How does a small protein hold on to a surface that is oily in some places and polar in others? The target, a GCN5-related N-acetyltransferase from Eubacteriales (possibly just one domain), poses that problem. Its site mixes helices bearing E33, Q37 and tyrosines with loops bearing V28, P114 and L136, and any polar group that a binder shields from water needs a new partner.

The target sequence is: MVELRPVDKNNIDDVLTLEVHEYQKSYVSTVAESLAQAYAYNDNAYPFAVYSGDEIVGFIMMGYYEVKQYYTLWKFLIDKDHQRRGYGRQALALGIKFLKDRFDVDSVYTGVVPGNAVANRLYRSVGFVPTGLIELGMEEMRLVLSQEGQ

The starting design, a 90-residue minibinder, is: VSKGEVIDIIIALHMAKRKSDEVIELAKELSDGSEIAKELLSLLEKEVKEFWDKVDSLDIEDEEDAEEIKEMINKMAVFLAETHEILEEQ

Backbone model:
């Protein structure tokens, strides 16, 4: 079971220590790169640390992409020593819930670097479907959210 | 071109560089035992050099140049993914 905590002065040092495996580094931005983008986008980026109990296990950043006017799973990584424990799927579900609860979105978008089969399979298993577009070196995918409760 | 868009492009270029370095390294490792890998290494080095030379000649803050760089990034990402797949079969 994981929780999302906003990145802040109390956890930033721990967040910056997160790493993926060497073979994954060509598929994912670093935390420092992601936070630089969050800084540039001001109120349109929502960076979170992923915790299992008191242990930091990952980073997930949701966002609003003004160019296309939609909400995104923008950055996502699980620390190399904590992968394959279900933390990724749990964090992804919480990030999508954050967007739905906060902004009442009908869809969530994401991008995957061509050739990243692991991320592609994970996103498809959650219901993301390719849109057929590529942007900034990433294949775009869309998750259509069902309406729940009226 | 907005500051956010400039930063997005710079980070995408960093990602392209990391991917190209990985694929070139793999091609070098395989070149002694594969003529296909040797040919792909030559192609990779040429295409990656031309990519960076062109990026360096463009103004990332200019709207038309920024769009050209983004198109180049997309094409390079596909080229690197396809080349990587072929190399893994060697």
């Amino acid at each position: 079971m994981v929780e999302l905590r906003p990145v802040d002065k109390n956890n930033i040092d721990d967040v910056l220590t997160l790493e993926v495996h060497e073979y994954q580094k060509s598929y994912v931005s670093t935390v420092a790169e992601s936070l630089a983008q969050a800084y540039a986008y001001n109120d349109n980026a929502y960076p979170f640390a992923v915790y299992s109990g008191d242990e930091i296990v990952g980073f997930i950043m949701m966002g609003y992409y003004e160019v296309k006017q939609y909400y995104t799973l923008w950055k996502f990584l699980i620390d190399k020593d904590h992968q394959r424990r279900g933390y990724g799927r749990q964090a992804l579900a919480l990030g999508i819930k954050f967007l739905k609860d906060r902004f009442d979105v009908d869809s969530v978008y994401t991008g995957v670097v061509p050739g990243n089969a692991v991320a592609n399979r994970l996103y498809r298993s959650v219901g993301f479907v390719p849109t057929g577009l590529i942007e900034l070196g990433m294949e775009e995918m869309r998750l259509v959210l069902s309406q729940e409760g009226q | 071109v907005s500051k956010g868009e400039v930063i997005d492009i710079i980070i995408a270029l960093h990602m392209a560089k990391r991917k190209s370095d990985e694929v070139i390294e793999l091609a070098k490792e395989l070149s002694d035992g594969s003529e296909i890998a040797k040919e792909l290494l030559s192609l990779l080095e040429k295409e990656v050099k031309e990519f960076w030379d062109k990026v360096d000649s463009l103004d990332i803050e200019d709207e038309e140049d920024a769009e050209e760089i983004k198109e180049m990034i997309n094409k390079m990402a596909v080229f690197l993914a396809e080349t990587h797949e072929i190399l893994e079969e060697q």

The binder meets the site with its first and third helices. Every structure and effect on binding here is computed by a prediction model, not measured. Each round edits the running best, initially the starting design, and is compared with it.

Problem: If D8L and K70A were the only differences, would predicted binding remain the same?

Solution: No, it would fall sharply, so both are dropped. In the start, binder D8 hydrogen-bonds to target Q37 and Y41, and binder K70 lies against target L136. The variant has no reliable pose, but leucine cannot make those bonds and alanine has little reach, so either edit could be responsible.

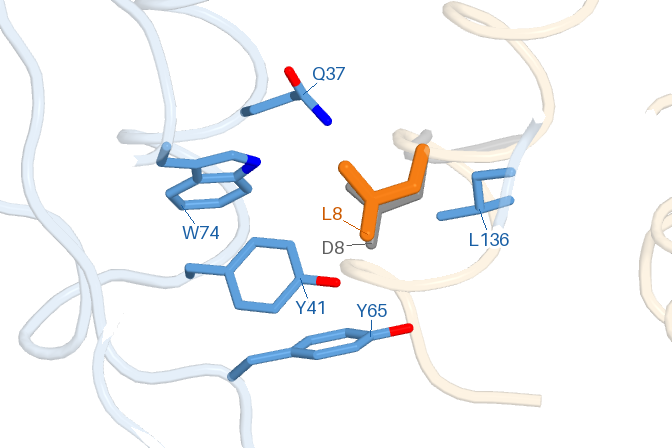
D8L, laid onto the earlier design's pose near target Q37, Y41 and L136, with the old side chain gray, the new one orange and target residues blue. Only one of the repeated predictions is pictured each time, with dashes for its possible hydrogen bonds; the text follows the consensus of the predictions, so the two can differ.

Problem: Is predicted binding worse or better with M15N and E22H?

Solution: Far worse, and neither stays. Binder M15 rests on target Y27 and V28, while binder E22 hydrogen-bonds to target S26. The model cannot place the variant with confidence. Polar asparagine may suit that oily patch poorly, though the histidine could also matter.

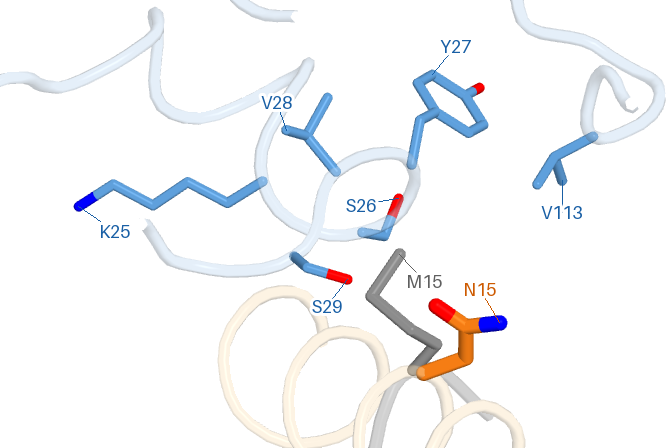
M15N beside target Y27, V28 and V113.

Problem: Is the G4A, K70I variant expected to bind the target worse?

Solution: No, better, and it becomes the running best. Binder G4 offers a backbone hydrogen bond to target Y41, whereas A4 nestles against target A40 and Y41. Binder I70 keeps lysine's contact with target L136 without its charge. Elsewhere, binder E5 reaches target V67, and binder R18 bonds to the backbone of target V28. Both edits plausibly improve nonpolar fit, and alanine also favors a helix.

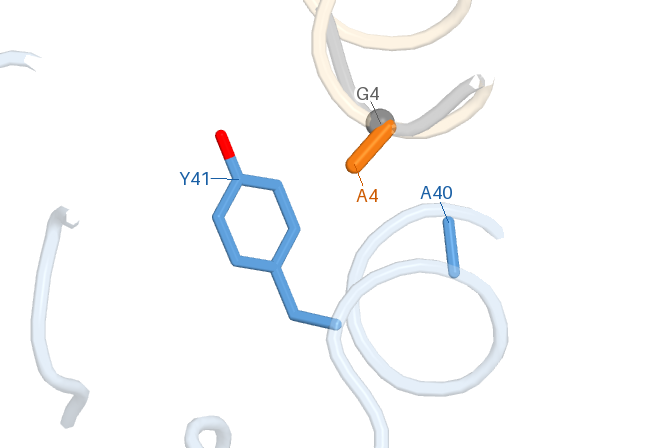
G4A beside target A40 and Y41.

Problem: Might you tell me whether D8E with H14R makes this a weaker binder in the model?

Solution: Yes, a weaker one, so the pair is set aside. Binder E8 keeps the hydrogen bond to target Y41 and touches target L136, but loses the bond to target Q37. Binder R14 replaces histidine's hydrogen bond to target E33 with a salt bridge. Glutamate may be too long to satisfy both of aspartate's partners.

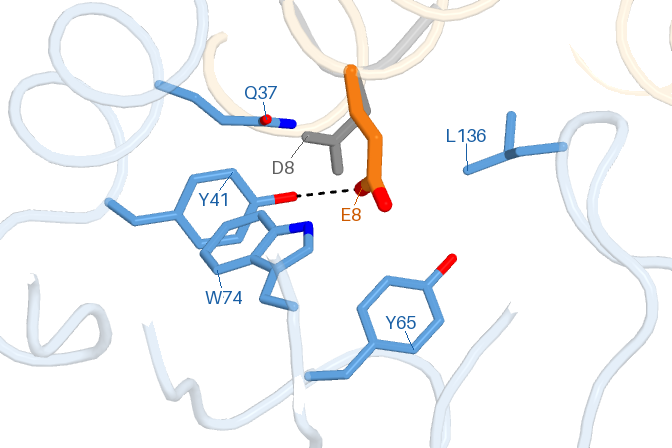
D8E among target Q37, Y41 and L136.

Problem: If we make I9V and A77L, do we lose predicted affinity?

Solution: Yes, it falls steeply, and the running best stands. Binder I9 only grazes target L136, but binder A77 sits against target P114 and G137. No dependable pose emerges. Crowding by leucine is a reasonable suspect, since alanine already reaches that surface.

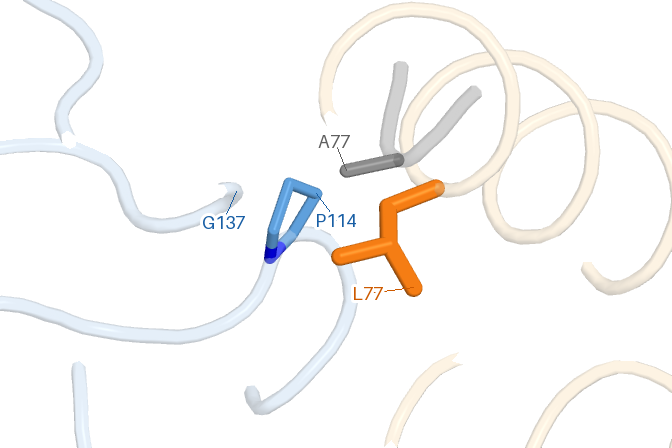
A77L next to target P114 and G137.

Problem: Could you let me know whether I70Y with A77W tends to improve or spoil modelled binding?

Solution: It spoils it badly, so both are discarded. Binder Y70 still touches target L136 and adds hydrogen bonds to target E135 and the I134 backbone. Binder W77 trades target P114 for V113. Meanwhile, binder N74 loses its bond to the target I134 backbone, and binder K19 its bond to target Y27. The bulky rings may displace the binder, costing more than their new contacts repay.

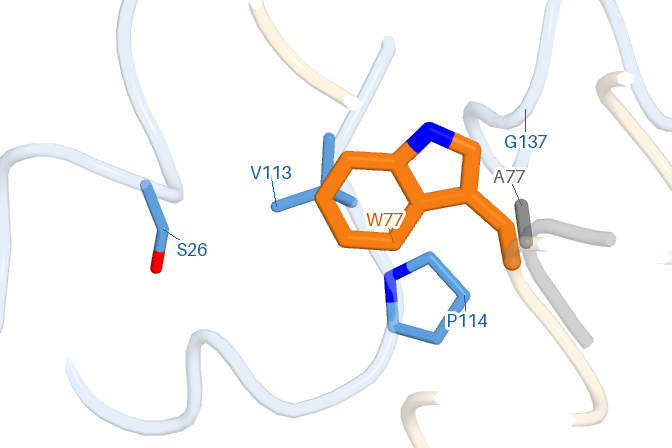
A77W near target V113, P114 and G137.

Problem: With A4F and D8M as the only differences, would predicted binding hold steady?

Solution: No, it would drop a long way, and neither is kept. With no trustworthy pose, we can only infer why. Phenylalanine may not fit where binder A4 meets target A40 and Y41, and methionine cannot replace binder D8's bonds to target Q37 and Y41.

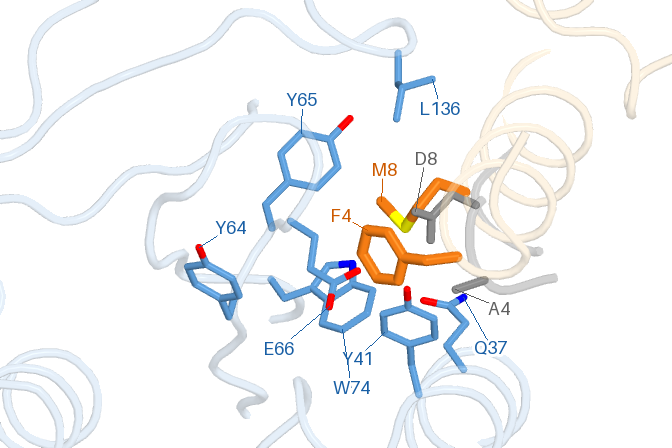
D8M and A4F with target Q37, Y41, Y65 and L136.

Problem: Is computed binding worse or better with A4G and E68K?

Solution: Worse, so the running best is unchanged. Binder G4 regains its backbone bond to target Y41 but gives up alanine's packing, and the binder E5 and R18 contacts gained in round three disappear. Binder position 68 makes no lasting target contact with either side chain. That points toward the missing methyl group, although the charge reversal could act from a distance.

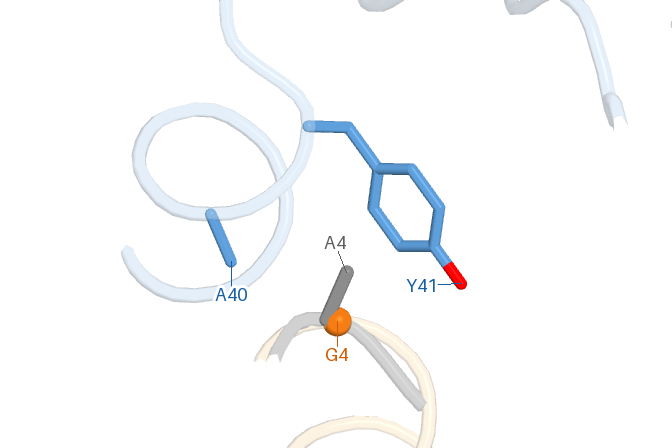
A4G beside target A40 and Y41.

Problem: Is the E5L, N74V variant predicted to bind worse?

Solution: Yes, much worse, and it is abandoned. Binder E5 touches target V67, while binder N74 hydrogen-bonds to the backbone of target I134, L136 and G137. The variant's pose is uncertain, but valine has no amide to offer that backbone, making it the likelier cause.

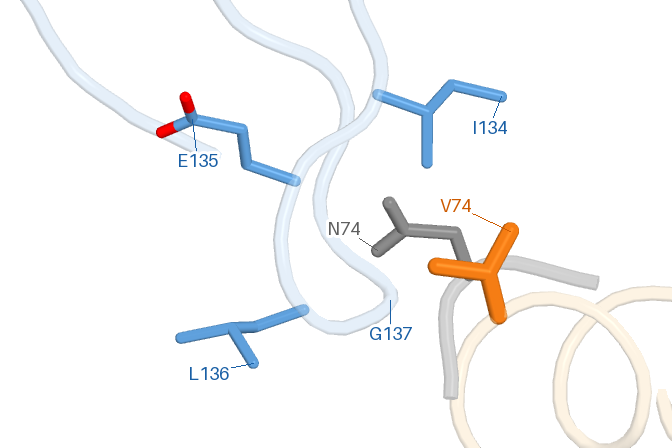
N74V facing target I134, E135, L136 and G137.

Problem: I wonder whether I9M with M15Y makes this a weaker binder in the prediction?

Solution: Yes, far weaker, so neither goes forward. Binder M9, like isoleucine, hardly meets target L136. Binder Y15 gains a hydrogen bond to target S29 but gives up methionine's packing on target Y27 and V28. Binder I7, I11 and R18 also lose contacts, suggesting that the rigid ring unsettles the first helix.

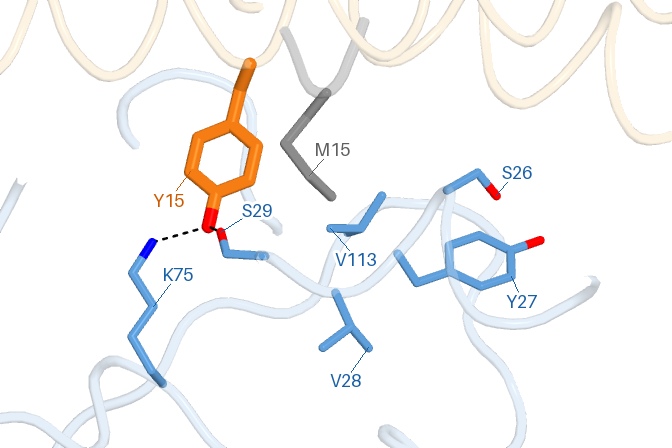
M15Y near target Y27, V28 and S29.

Problem: If we make D8I and I70V, does predicted affinity suffer?

Solution: Yes, severely, and both are dropped. The model finds no convincing pose. Valine shortens the binder side chain that lies on target L136, and isoleucine removes the carboxylate that bonds to target Q37 and Y41. Each nonpolar replacement of binder D8 has now accompanied a large loss, though always with a second edit.

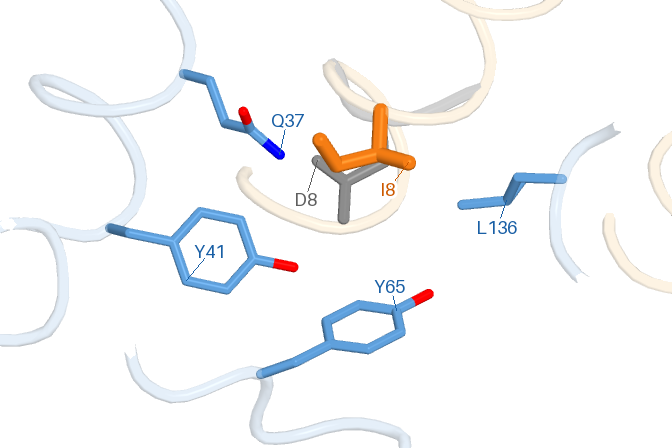
D8I, laid onto the earlier design's pose, near target Q37, Y41 and L136.

Problem: Would you say that I9V with K19R tends to improve or spoil predicted binding?

Solution: It improves it, giving a new running best. Binder R19 keeps lysine's hydrogen bond to target Y27, adds one to target S26, and extends its packing to target Y27 and V113. Binder M15 also reaches target V113, although binder E5 and I7 lose contacts with target V67 and A40. Since binder V9 still only brushes target L136, arginine's broad hydrogen-bonding tip is the likelier contributor. Valine's presence here also strengthens the suspicion of A77L in round five.

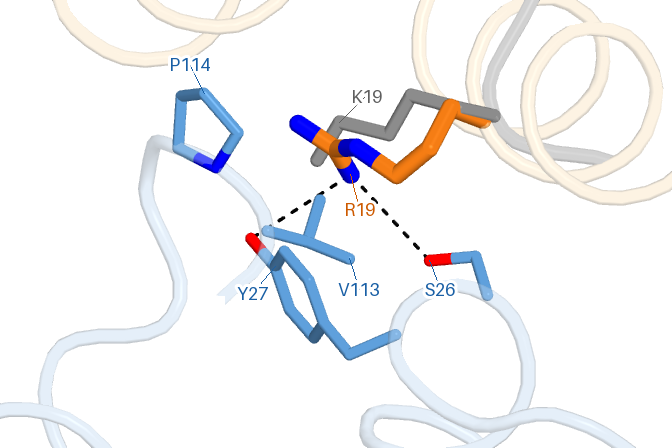
K19R with target S26, Y27 and V113.

Problem: If V9M and M15I were the only differences, would predicted binding remain the same?

Solution: Yes, about the same, and the running best is retained. Binder position 9 stays marginal. Binder I15 merely skims the patch where methionine meets target Y27, V28 and V113. Binder R19 and I11 lose contacts, while binder A4 and E5 gain some. The contacts do not clearly explain the tie.

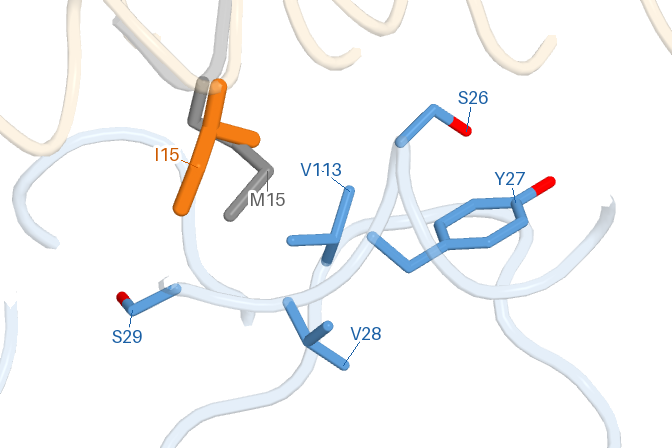
M15I near target Y27, V28 and V113.

Problem: Is modelled binding worse or better with I7V and V78H?

Solution: Worse, so both are set aside. At binder position 7, contact shifts from target Q37 to A40. Where binder V78 scarcely reaches target I134, histidine lies against target P114 and I134 and hydrogen-bonds to target E139. However, binder D8 loses its bond to target Q37, and binder I11 leaves target E33. Those losses may outweigh the gains.

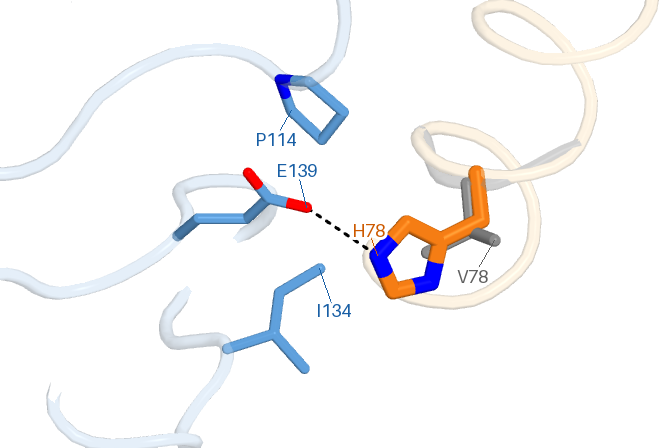
V78H with target P114, I134 and E139.

Problem: Is the V9I, H14R variant expected to bind worse?

Solution: No, better, and it becomes the running best. Restored binder I9 still has little contact with target L136. Binder R14 packs against target E33 and forms a salt bridge where histidine made a hydrogen bond. That charge pairing probably explains the gain, and suggests that D8E was the liability in round four, although the surrounding sequence differs.

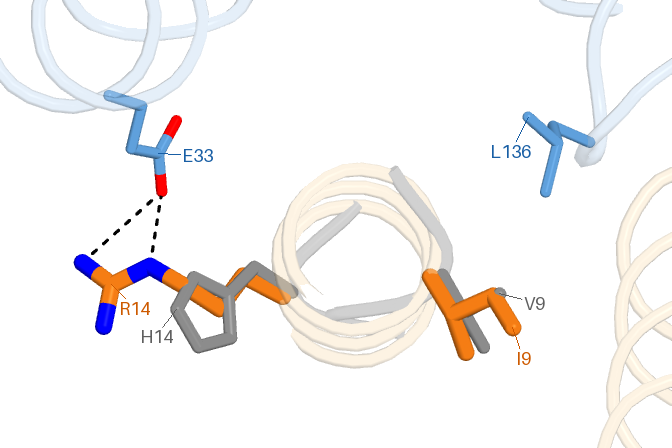
H14R and V9I with target E33 and L136.

Problem: Might you tell me whether N74R with A81S weakens predicted binding?

Solution: Yes, greatly, and neither is kept. Binder R74 still touches target I134 but makes none of asparagine's backbone hydrogen bonds. Binder S81 retains alanine's contact with target P114, while binder R19 loses its bond to target S26. Arginine is polar but probably too long to address this backbone as asparagine does.

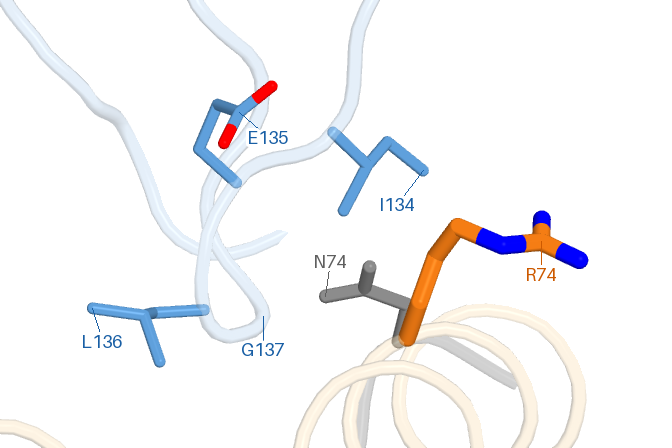
N74R facing target I134, E135, L136 and G137.

The best design overall comes from round fifteen and carries G4A, H14R, K19R and K70I. It has a confidently modelled interface and is predicted to bind far better than the start.

Its sequence is: VSKAEVIDIIIALRMAKRRSDEVIELAKELSDGSEIAKELLSLLEKEVKEFWDKVDSLDIEDEEDAEEIIEMINKMAVFLAETHEILEEQ

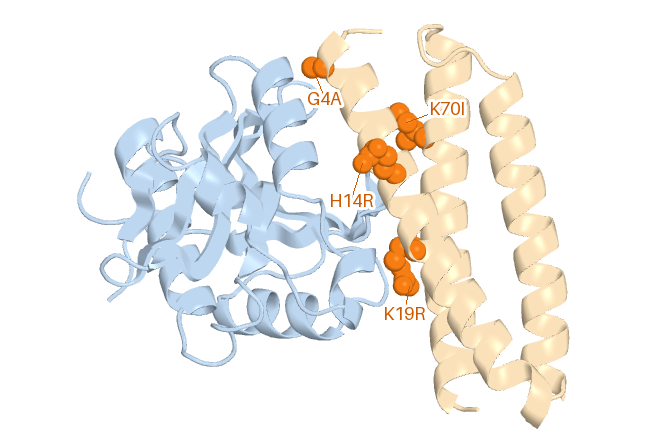
The final complex, with the target pale blue, the binder pale orange and side chains that differ from the start as orange spheres.

What does this target want? Since the edits come in pairs, single-position preferences remain inferences. The predictions favor short, precisely placed polar side chains on the binder: D8 for target Q37 and Y41, and N74 for the backbone of target I134, L136 and G137. They also favor arginines, at binder positions 14 and 18 for target E33, and at 19 for target S26 and Y27.

Around these, the predictions favor modest nonpolar groups. Binder A4 fits against target A40 and Y41, and binder A77 and A81 against target P114. Binder I7 and I11 lie along target Q37, binder A12, I70 and I73 cover target L136, and binder M15 fills the patch at target Y27, V28 and V113, where isoleucine appears tolerable. Binder position 9 seems to matter little. They argue against replacing binder D8 or N74, adding bulk at 4 or 77, putting a polar side chain at 15, or accepting new contacts that cost established hydrogen bonds.